# Side-chain recognition between a minibinder and a Berkelbacteria DNA-binding domain

The starting design was a helical minibinder of 92 residues. Its target was a methylated-DNA-[protein]-cysteine S-methyltransferase DNA binding domain-containing protein from Candidatus Berkelbacteria, possibly represented by just one domain.

Target sequence: MWVKYLQEPKVLQHKIFTKKVLNVVSKIPKGKLMTYLQVAKNAGSPRAYRAVGTILRTNFRESQKQFPIAEFQPVPCHRVIRSDGKVGEYALGIKKKEALLEQEGHVIDEHKIKLPNYL

Starting binder: PSREEKIFEKIQELVRKALKEAVAIAKKEGLDDDQMVGKFDEKGRKYKDELLAELKAQGFSIEELLEIKELFFLVMNQNLTEYGEEYDKLKQ

Co-folded model of the target and the binder:
């Protein structure tokens, strides 16, 4: 049974963090943004900010599947950007992420949000 | 070691390999942190898909494959976070 490996303390810690990340991101309103670091801080593990990117891209791909990992749900992951204002990676590529952000009223120049409206 | 222990060790091996490769590419190409994480995602997904396909061919149930998929993902997050903490200390 694989359940015992999912209960290893460090593995379980990241399972809990994943849930908190998805909850934080689910609450970002249209027209607002958060950075990967802000999400990690609000999810209770600021040092794990690199994993936020992995979580959000995996969540997008899993939410499209018939048999997703149980914890994953659709969230507005395109509203999470880099601390330097660059749009950053996206499961469907940077062009699609930029298009979604422009539809929500953000202005983008050279892959960077002008005057980002952080939550 | 049990069948489950062997697969868990294989997951650890593949995740460490994906991370090592992503870091090496980032150094060679001058990629930043976000781009390195993107490479890690790509390589990790490739190795995960290959492992799951191999296990499916060996007769693992869909329920077992879904649990292994989740475990692989969580081990990826663990390894990336540990790498990042060590890297950030060295940058201080």
């Amino acid at each position: 049974m694989w359940v015992k490996y999912l209960q290893e303390p460090k593995v379980l810690q990241h399972k809990i963090f994943t849930k908190k990340v998805l909850n934080v991101v689910s609450k970002i309103p249209k027209g607002k943004l958060m950075t990967y670091l802000q999400v990690a801080k609000n999810a209770g593990s600021p040092r794990a900010y690199r994993a936020v990117g992995t979580i959000l891209r995996t969540n997008f791909r899993e939410s499209q599947k018939q048999f997703p990992i149980a914890e994953f749900q659709p969230v507005p992951c395109h509203r999470v950007i880099r601390s330097d204002g660059k749009v950053g990676e996206y499961a469907l590529g940077i062009k699609k992420k930029e298009a979604l952000l422009e539809q929500e009223g953000h202005v983008i120049d050279e892959h960077k949000i002008k005057l980002p409206n952080y939550l | 070691p049990s069948r489950e222990e062997k697969i868990f060790e294989k997951i650890q091996e593949l995740v460490r390999k994906a991370l090592k490769e992503a870091v090496a590419i980032a150094k060679k190409e001058g990629l930043d942190d976000d781009q390195m994480v993107g490479k890690f995602d790509e390589k990790g997904r490739k190795y995960k898909d290959e492992l799951l396909a191999e296990l499916k061919a060996q007769g693992f149930s869909i329920e077992e494959l879904l649990e292994i998929k989740e475990l692989f993902f969580l081990v990826m997050n663990q390894n990336l976070t540990e790498y990042g903490e060590e890297y950030d200390k060295l940058k201080q």

Nothing was measured in a laboratory: structures were predicted, and each effect was judged by the prediction model's interface score.

Binder helix 1 rested against target Trp2 and Tyr5, while helix 2 faced a basic surface bearing target Arg50, Arg57, Arg61 and Arg82. Helix 3 set Phe73 and Leu74 among target Val11, His14, Thr18 and Ile55. Each variant was made from, and compared with, the best binder so far, called the baseline.

## 1. Val37→Gln + Glu64→Tyr

Binder Val37 lay against target Arg50, and Glu64 grazed target Trp2. The double mutant was far inferior by the score. Gln37 kept its neighbour and Tyr64 hydrogen-bonded to target Trp2, but the binder shifted. The larger side chains may have disturbed its seating, though neither was tested alone.

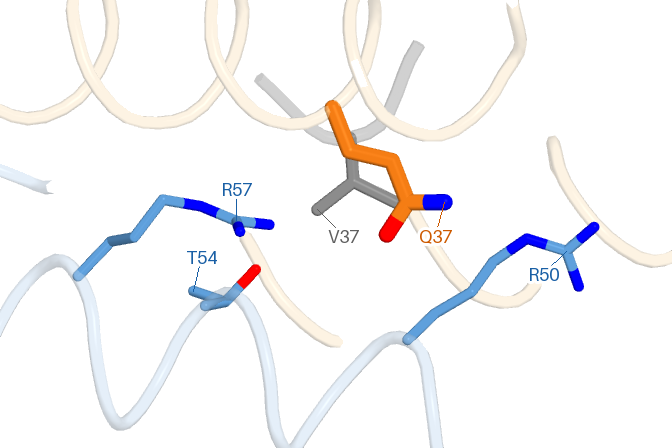
Val37→Gln beside target Arg50, Thr54 and Arg57, with the old side chain gray, the new one orange and target residues blue. Here and below, any dashes link polar atoms that lie close in one sampled model; a bond that most other predictions lack is treated as absent in the text.

## 2. Leu74→Ile

Binder Leu74 contacted target Val11, His14 and Lys15. With isoleucine, the modelled interaction got weaker. Those neighbours remained, but binder Asp41 lost its hydrogen bond to target Thr54. Branching nearer the backbone possibly altered how the helices settled.

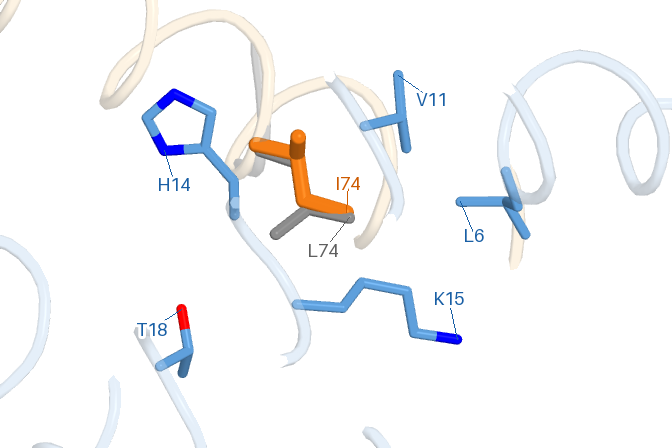
Leu74→Ile among target Val11, His14 and Lys15.

## 3. Arg45→Trp

Binder Arg45 leaned on target Arg61, bringing two positive charges together. The tryptophan variant was superior by the score and became the baseline. Trp45 lay against target Arg57, Thr58 and Arg61 and hydrogen-bonded to the threonine. It probably relieved repulsion while offering the arginines a broad aromatic face.

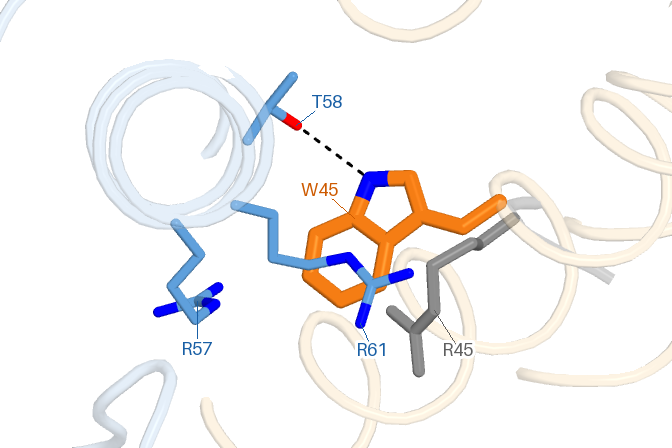
Arg45→Trp with target Arg57, Thr58 and Arg61.

## 4. Ile7→Val

Binder Ile7 touched target Trp2. Shortening it to valine left the score essentially unchanged, and the baseline stood. Val7 still reached the ring, suggesting that the extra carbon contributed little.

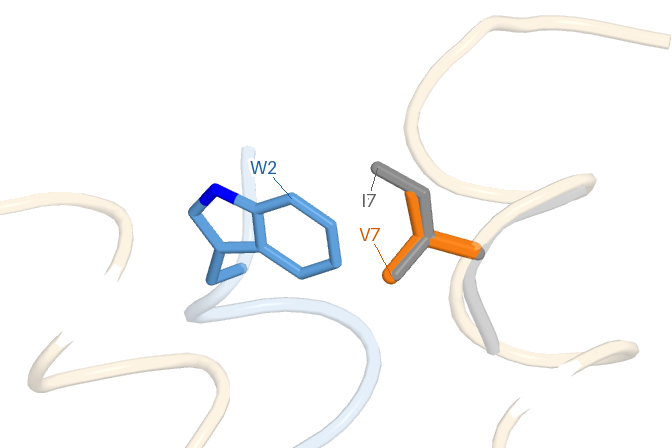
Ile7→Val next to target Trp2.

## 5. Glu5→His + Gln35→Met

The backbone of binder Glu5 hydrogen-bonded to target Tyr5, while Gln35 only brushed target Glu89. This variant was expected to bind about as well as the baseline and was not kept. His5 added a hydrogen bond to target Tyr5, and Met35 found no lasting partner. The extra bond apparently brought no net benefit.

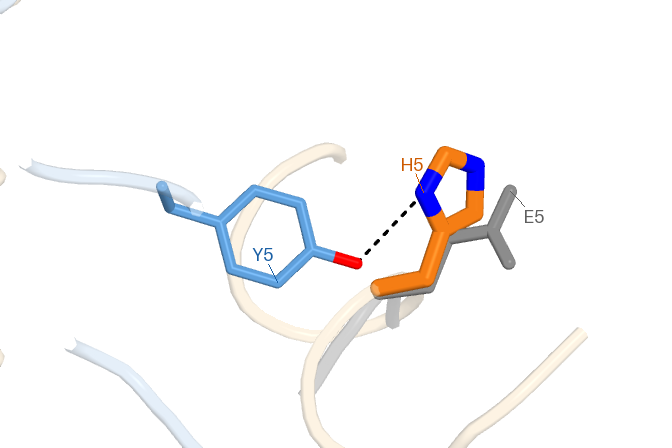
Glu5→His beside target Tyr5.

## 6. Asp41→His

Binder Asp41 formed a hydrogen bond with target Thr54 and a salt bridge with target Arg57. The histidine variant was expected to be a weaker binder. His41 hydrogen-bonded to target Thr58, but the salt bridge disappeared and binder Trp45 lost its own bond to that threonine. The new contacts seemingly could not repay these losses.

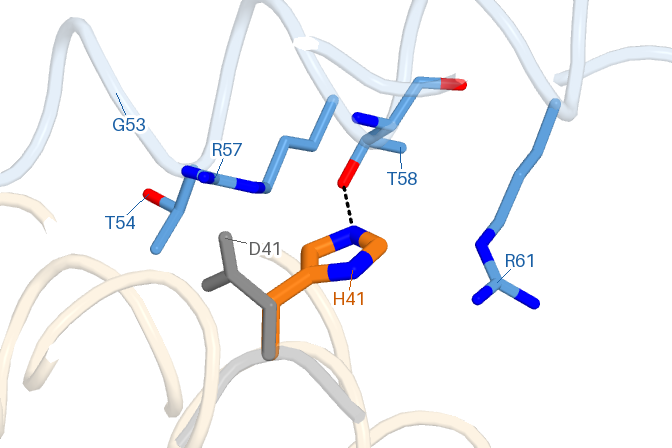
Asp41→His with target Thr54, Arg57, Thr58 and Arg61.

## 7. Leu71→Lys + Leu74→Ser

Binder Leu71 covered target Tyr5 and Leu6, and Leu74 met target Val11, His14 and Lys15. Replacing both weakened the modelled interaction. Lys71 contacted target Trp2 instead, while Ser74 scarcely reached the old partners. Lost hydrophobic contact was the likely cause, with each mutation's share unknown.

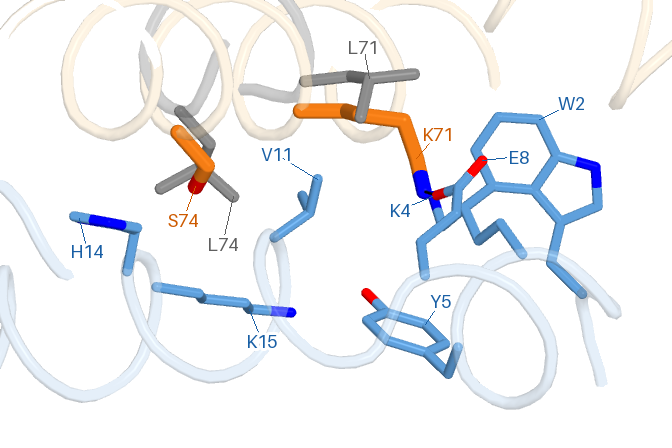
Leu71→Lys + Leu74→Ser near target Trp2, Tyr5, Val11, His14 and Lys15.

## 8. Glu4→Gly

Binder Glu4 rested on target Met1 and Trp2. The glycine variant scored about level with the baseline and was not adopted. Gly4 made only glancing contacts, while binder Phe60 now met target Trp2. The glutamate side chain appeared dispensable.

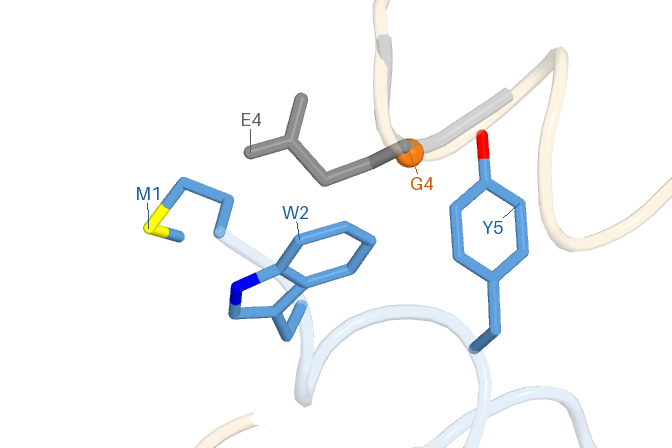
Glu4→Gly near target Met1, Trp2 and Tyr5.

## 9. Gln35→Arg + Asp88→Trp

Binder Gln35 skirted target Glu89, and Asp88 formed a salt bridge with target Arg50. The pair of mutations proved inferior by the score. Arg35 remained marginal, and Trp88 lay against target Arg50 with no charge to offer it. Losing the ion pair was a plausible cause, although it was not isolated.

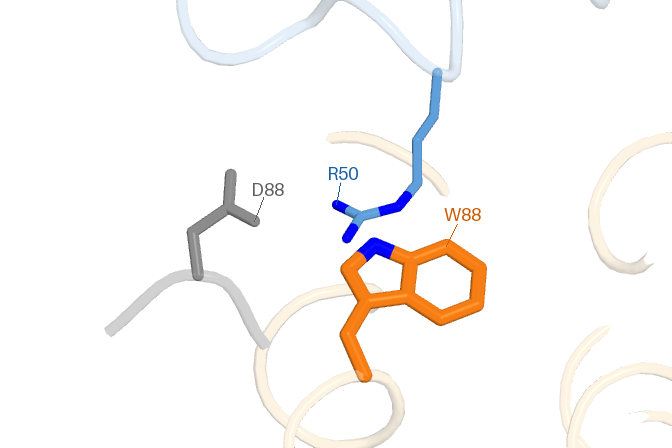
Asp88→Trp beside target Arg50, with the old binder superposed on the new pose.

## 10. Ile7→Leu + Leu74→Val

Binder Ile7 adjoined target Trp2, while Leu74 spanned target Val11, His14 and Lys15. The result was expected to bind more weakly. Leu7 preserved its contact, but Val74 reached only target Val11. As in variants 2 and 7, this suggested that leucine's length and shape suited position 74.

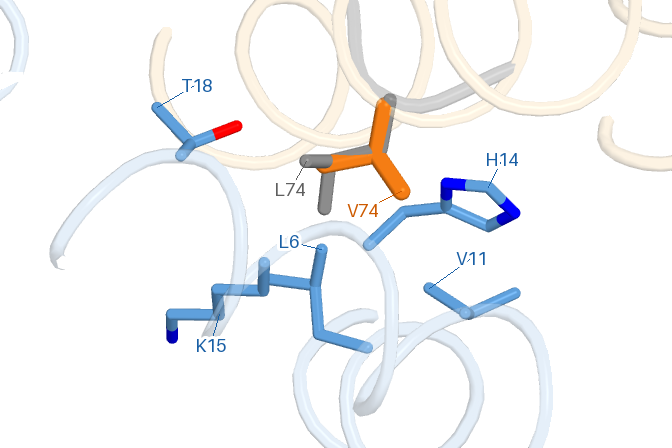
Leu74→Val among target Val11, His14 and Lys15.

## 11. Phe40→Val + Glu85→Lys

Binder Phe40 lightly touched target Thr54, and Glu85 paired with target Arg47. The modelled interaction became much weaker. Val40 had no consistent target contact, and Lys85 put a positive charge beside the arginine. Repulsion probably contributed, and removing the large phenyl ring may also have loosened the binder's own packing.

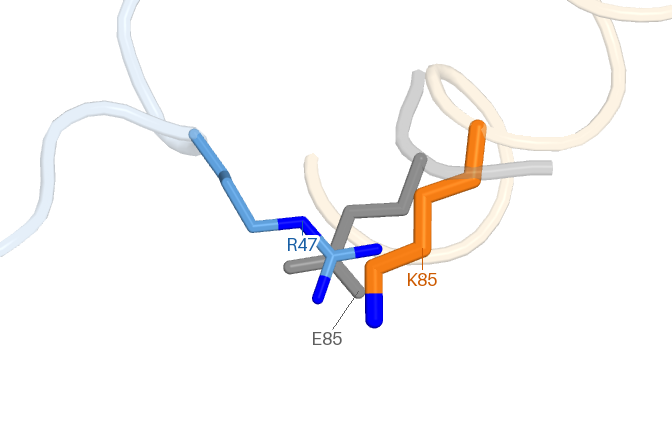
Glu85→Lys facing target Arg47.

## 12. Gly38→Arg + Asn77→Ile

Binder Gly38 hardly reached target Arg57, while Asn77 hydrogen-bonded to target Thr18 and touched target Ile55. This variant was expected to be a stronger binder, and both mutations joined Trp45 in the baseline.

Ile77 nestled among target His14, Ala51, Thr54 and Ile55. Arg38 lay along target Arg57 and Glu89 and hydrogen-bonded to the backbone of target Tyr90. Better nonpolar burial, the new backbone bond, or both presumably outweighed the closeness of two arginines.

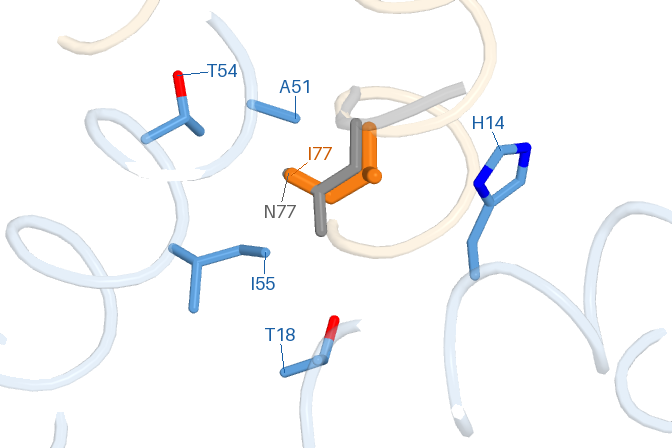
Asn77→Ile amid target His14, Thr18, Ala51, Thr54 and Ile55.

## 13. Arg38→Glu + Asp41→Gln

Binder Arg38 contacted target Arg57, Glu89 and Tyr90, and Asp41 linked target Thr54 and Arg57. By the score, changing both was far inferior. Glu38 sat by the similarly charged target Glu89 and lacked the backbone bond, while Gln41 offered hydrogen bonds but no salt bridge. Either change could have spoiled the charge match.

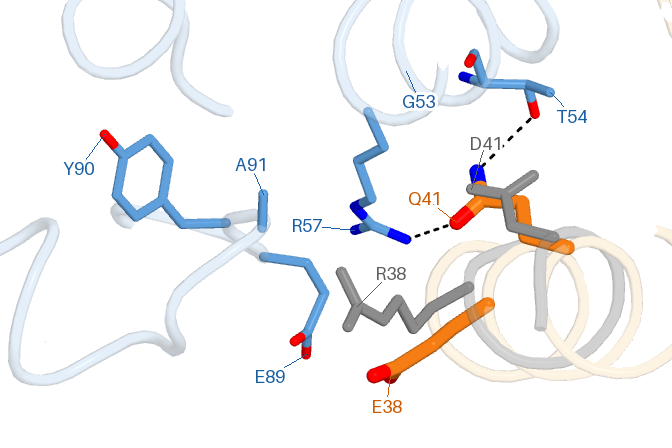
Arg38→Glu + Asp41→Gln with target Thr54, Arg57, Glu89 and Tyr90.

## 14. Asp41→Gln

Here only binder Asp41, the partner of target Thr54 and Arg57, was changed. The modelled interaction got much weaker. Gln41 hydrogen-bonded to the arginine but left the threonine, and binder Asp34 and Arg38 lost their bonds to the target backbone. Together with the histidine result, this pointed to a need for a short, negatively charged side chain.

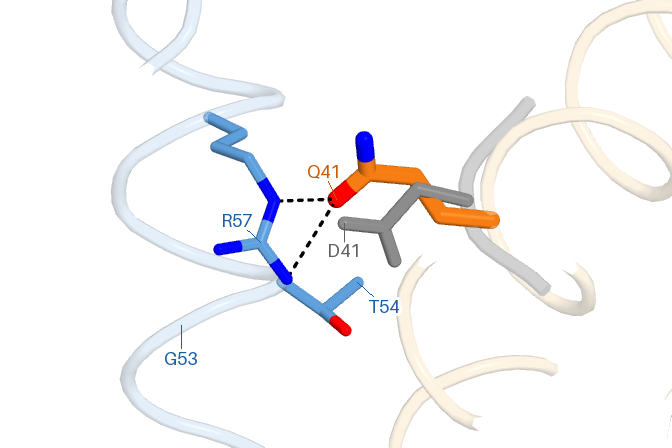
Asp41→Gln beside target Gly53, Thr54 and Arg57.

## 15. Asp34→Arg + Phe73→Trp

Binder Asp34 touched target Arg82 and bonded to the backbone of target Glu89. Binder Phe73 sat among target Thr18, Ile55, Thr58, Ile69 and Phe72. The variant was expected to be a far weaker binder. Arg34 lost the backbone bond and brought positive charge to target Arg82, while Trp73 kept the same neighbours. Repulsion, crowding by the larger ring, or both may have been responsible.

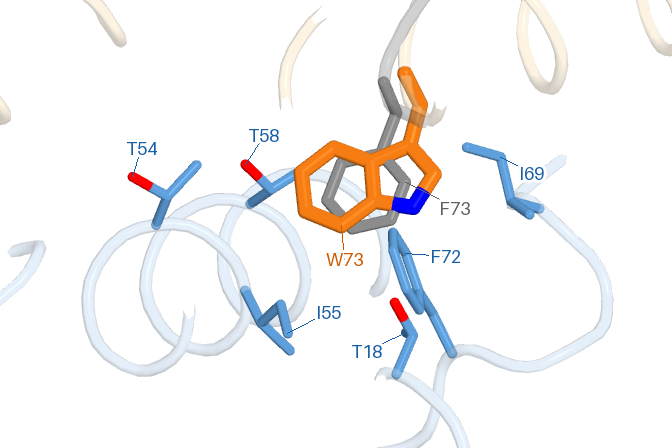
Phe73→Trp among target Thr18, Ile55, Thr58, Ile69 and Phe72.

## 16. Asp34→Gln

Binder Asp34 lay between target Arg82 and Glu89. Glutamine made no appreciable difference to the score, so aspartate stayed. Gln34 preserved the bond to the backbone of target Glu89 and added one to target Tyr36. Negative charge therefore seemed unnecessary here.

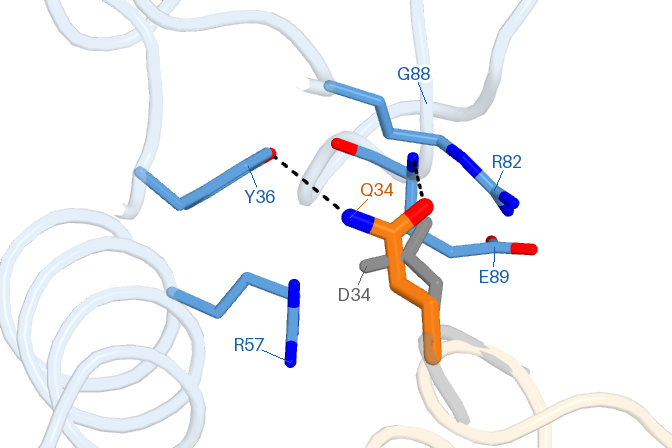
Asp34→Gln with target Tyr36, Arg82, Gly88 and Glu89.

## 17. Trp45→Leu + Leu66→Phe

Binder Trp45 covered target Arg57, Thr58 and Arg61, and Leu66 touched target Phe67. The combination was far inferior by the score. Leu45 made only faint contact, and Phe66 moved to target Ile69 and Ala70. Binder Asp49 also lost a salt bridge to target Arg61. Given variant 3, removing the indole probably mattered, though Phe66 may have added to the cost.

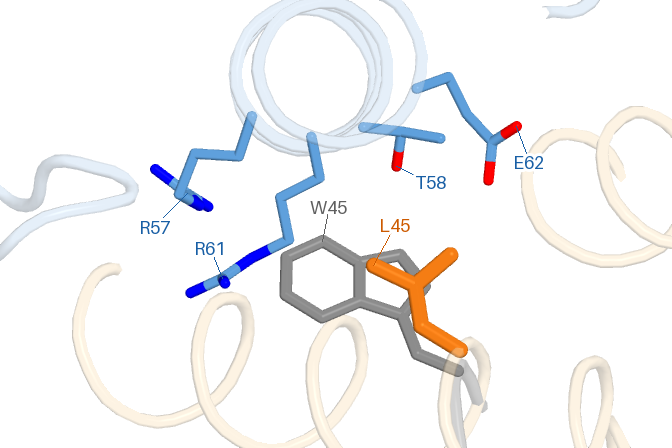
Trp45→Leu near target Arg57, Thr58, Arg61 and Glu62.

## 18. Asp33→Ser + Leu66→Ile

Binder Asp33 formed a salt bridge with target Arg50, and Leu66 lay on target Phe67. The modelled interaction was about as strong as before, and the baseline was retained. Ser33 hydrogen-bonded to the arginine, Ile66 kept its contact, and binder Asp34 gained a salt bridge to target Arg82. These interactions may have offset the lost ion pair.

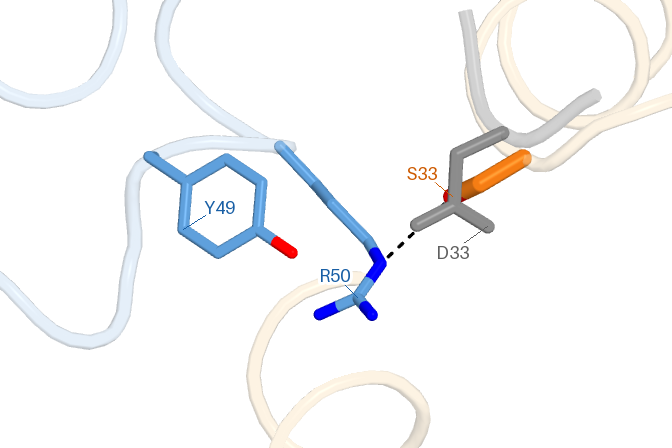
Asp33→Ser beside target Tyr49 and Arg50.

## The final design and the target's preferences

The best design was variant 12, carrying Gly38→Arg + Arg45→Trp + Asn77→Ile. It was far superior to the start by the score, and its interface was predicted with confidence.

Final binder: PSREEKIFEKIQELVRKALKEAVAIAKKEGLDDDQMVRKFDEKGWKYKDELLAELKAQGFSIEELLEIKELFFLVMIQNLTEYGEEYDKLKQ

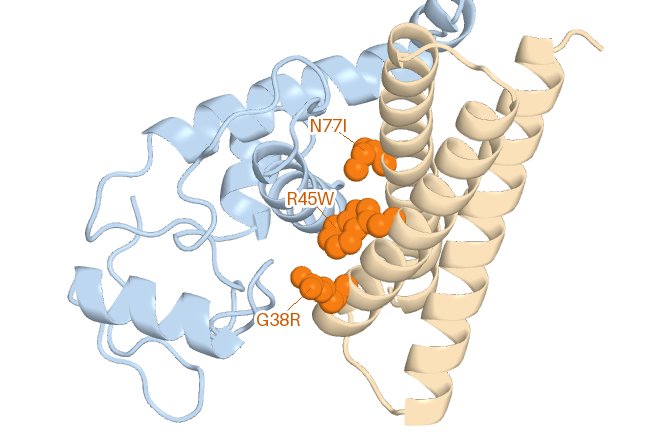
The final complex, with the target pale blue, the binder pale orange and the side chains that differ from the start as orange spheres.

On binder helix 2, the predictions favored aspartate at 41, joining target Thr54 and Arg57, and tryptophan at 45, against target Arg57, Thr58 and Arg61. On helix 3, they favored leucine at 74 over even its isomer. Arginine at 38, reaching the target backbone, and isoleucine at 77, filling a largely nonpolar site, were favored as a pair. Phenylalanine at 73, leucine at 71 and acids at 85 and 88, facing target Arg47 and Arg50, also seemed worth keeping, although that evidence came only from double mutants.

Binder positions 4, 5, 7, 33 and 34 each tolerated a substitution without gain. The predictions argued against removing the charge at 41 or shortening or reshaping the leucine at 74 and, less directly, against placing positive side chains at 34, 45 or 85, beside the target's arginines. Added hydrogen bonds did not reliably help, and the predictions favored side chains matched to their sites in length, shape and charge.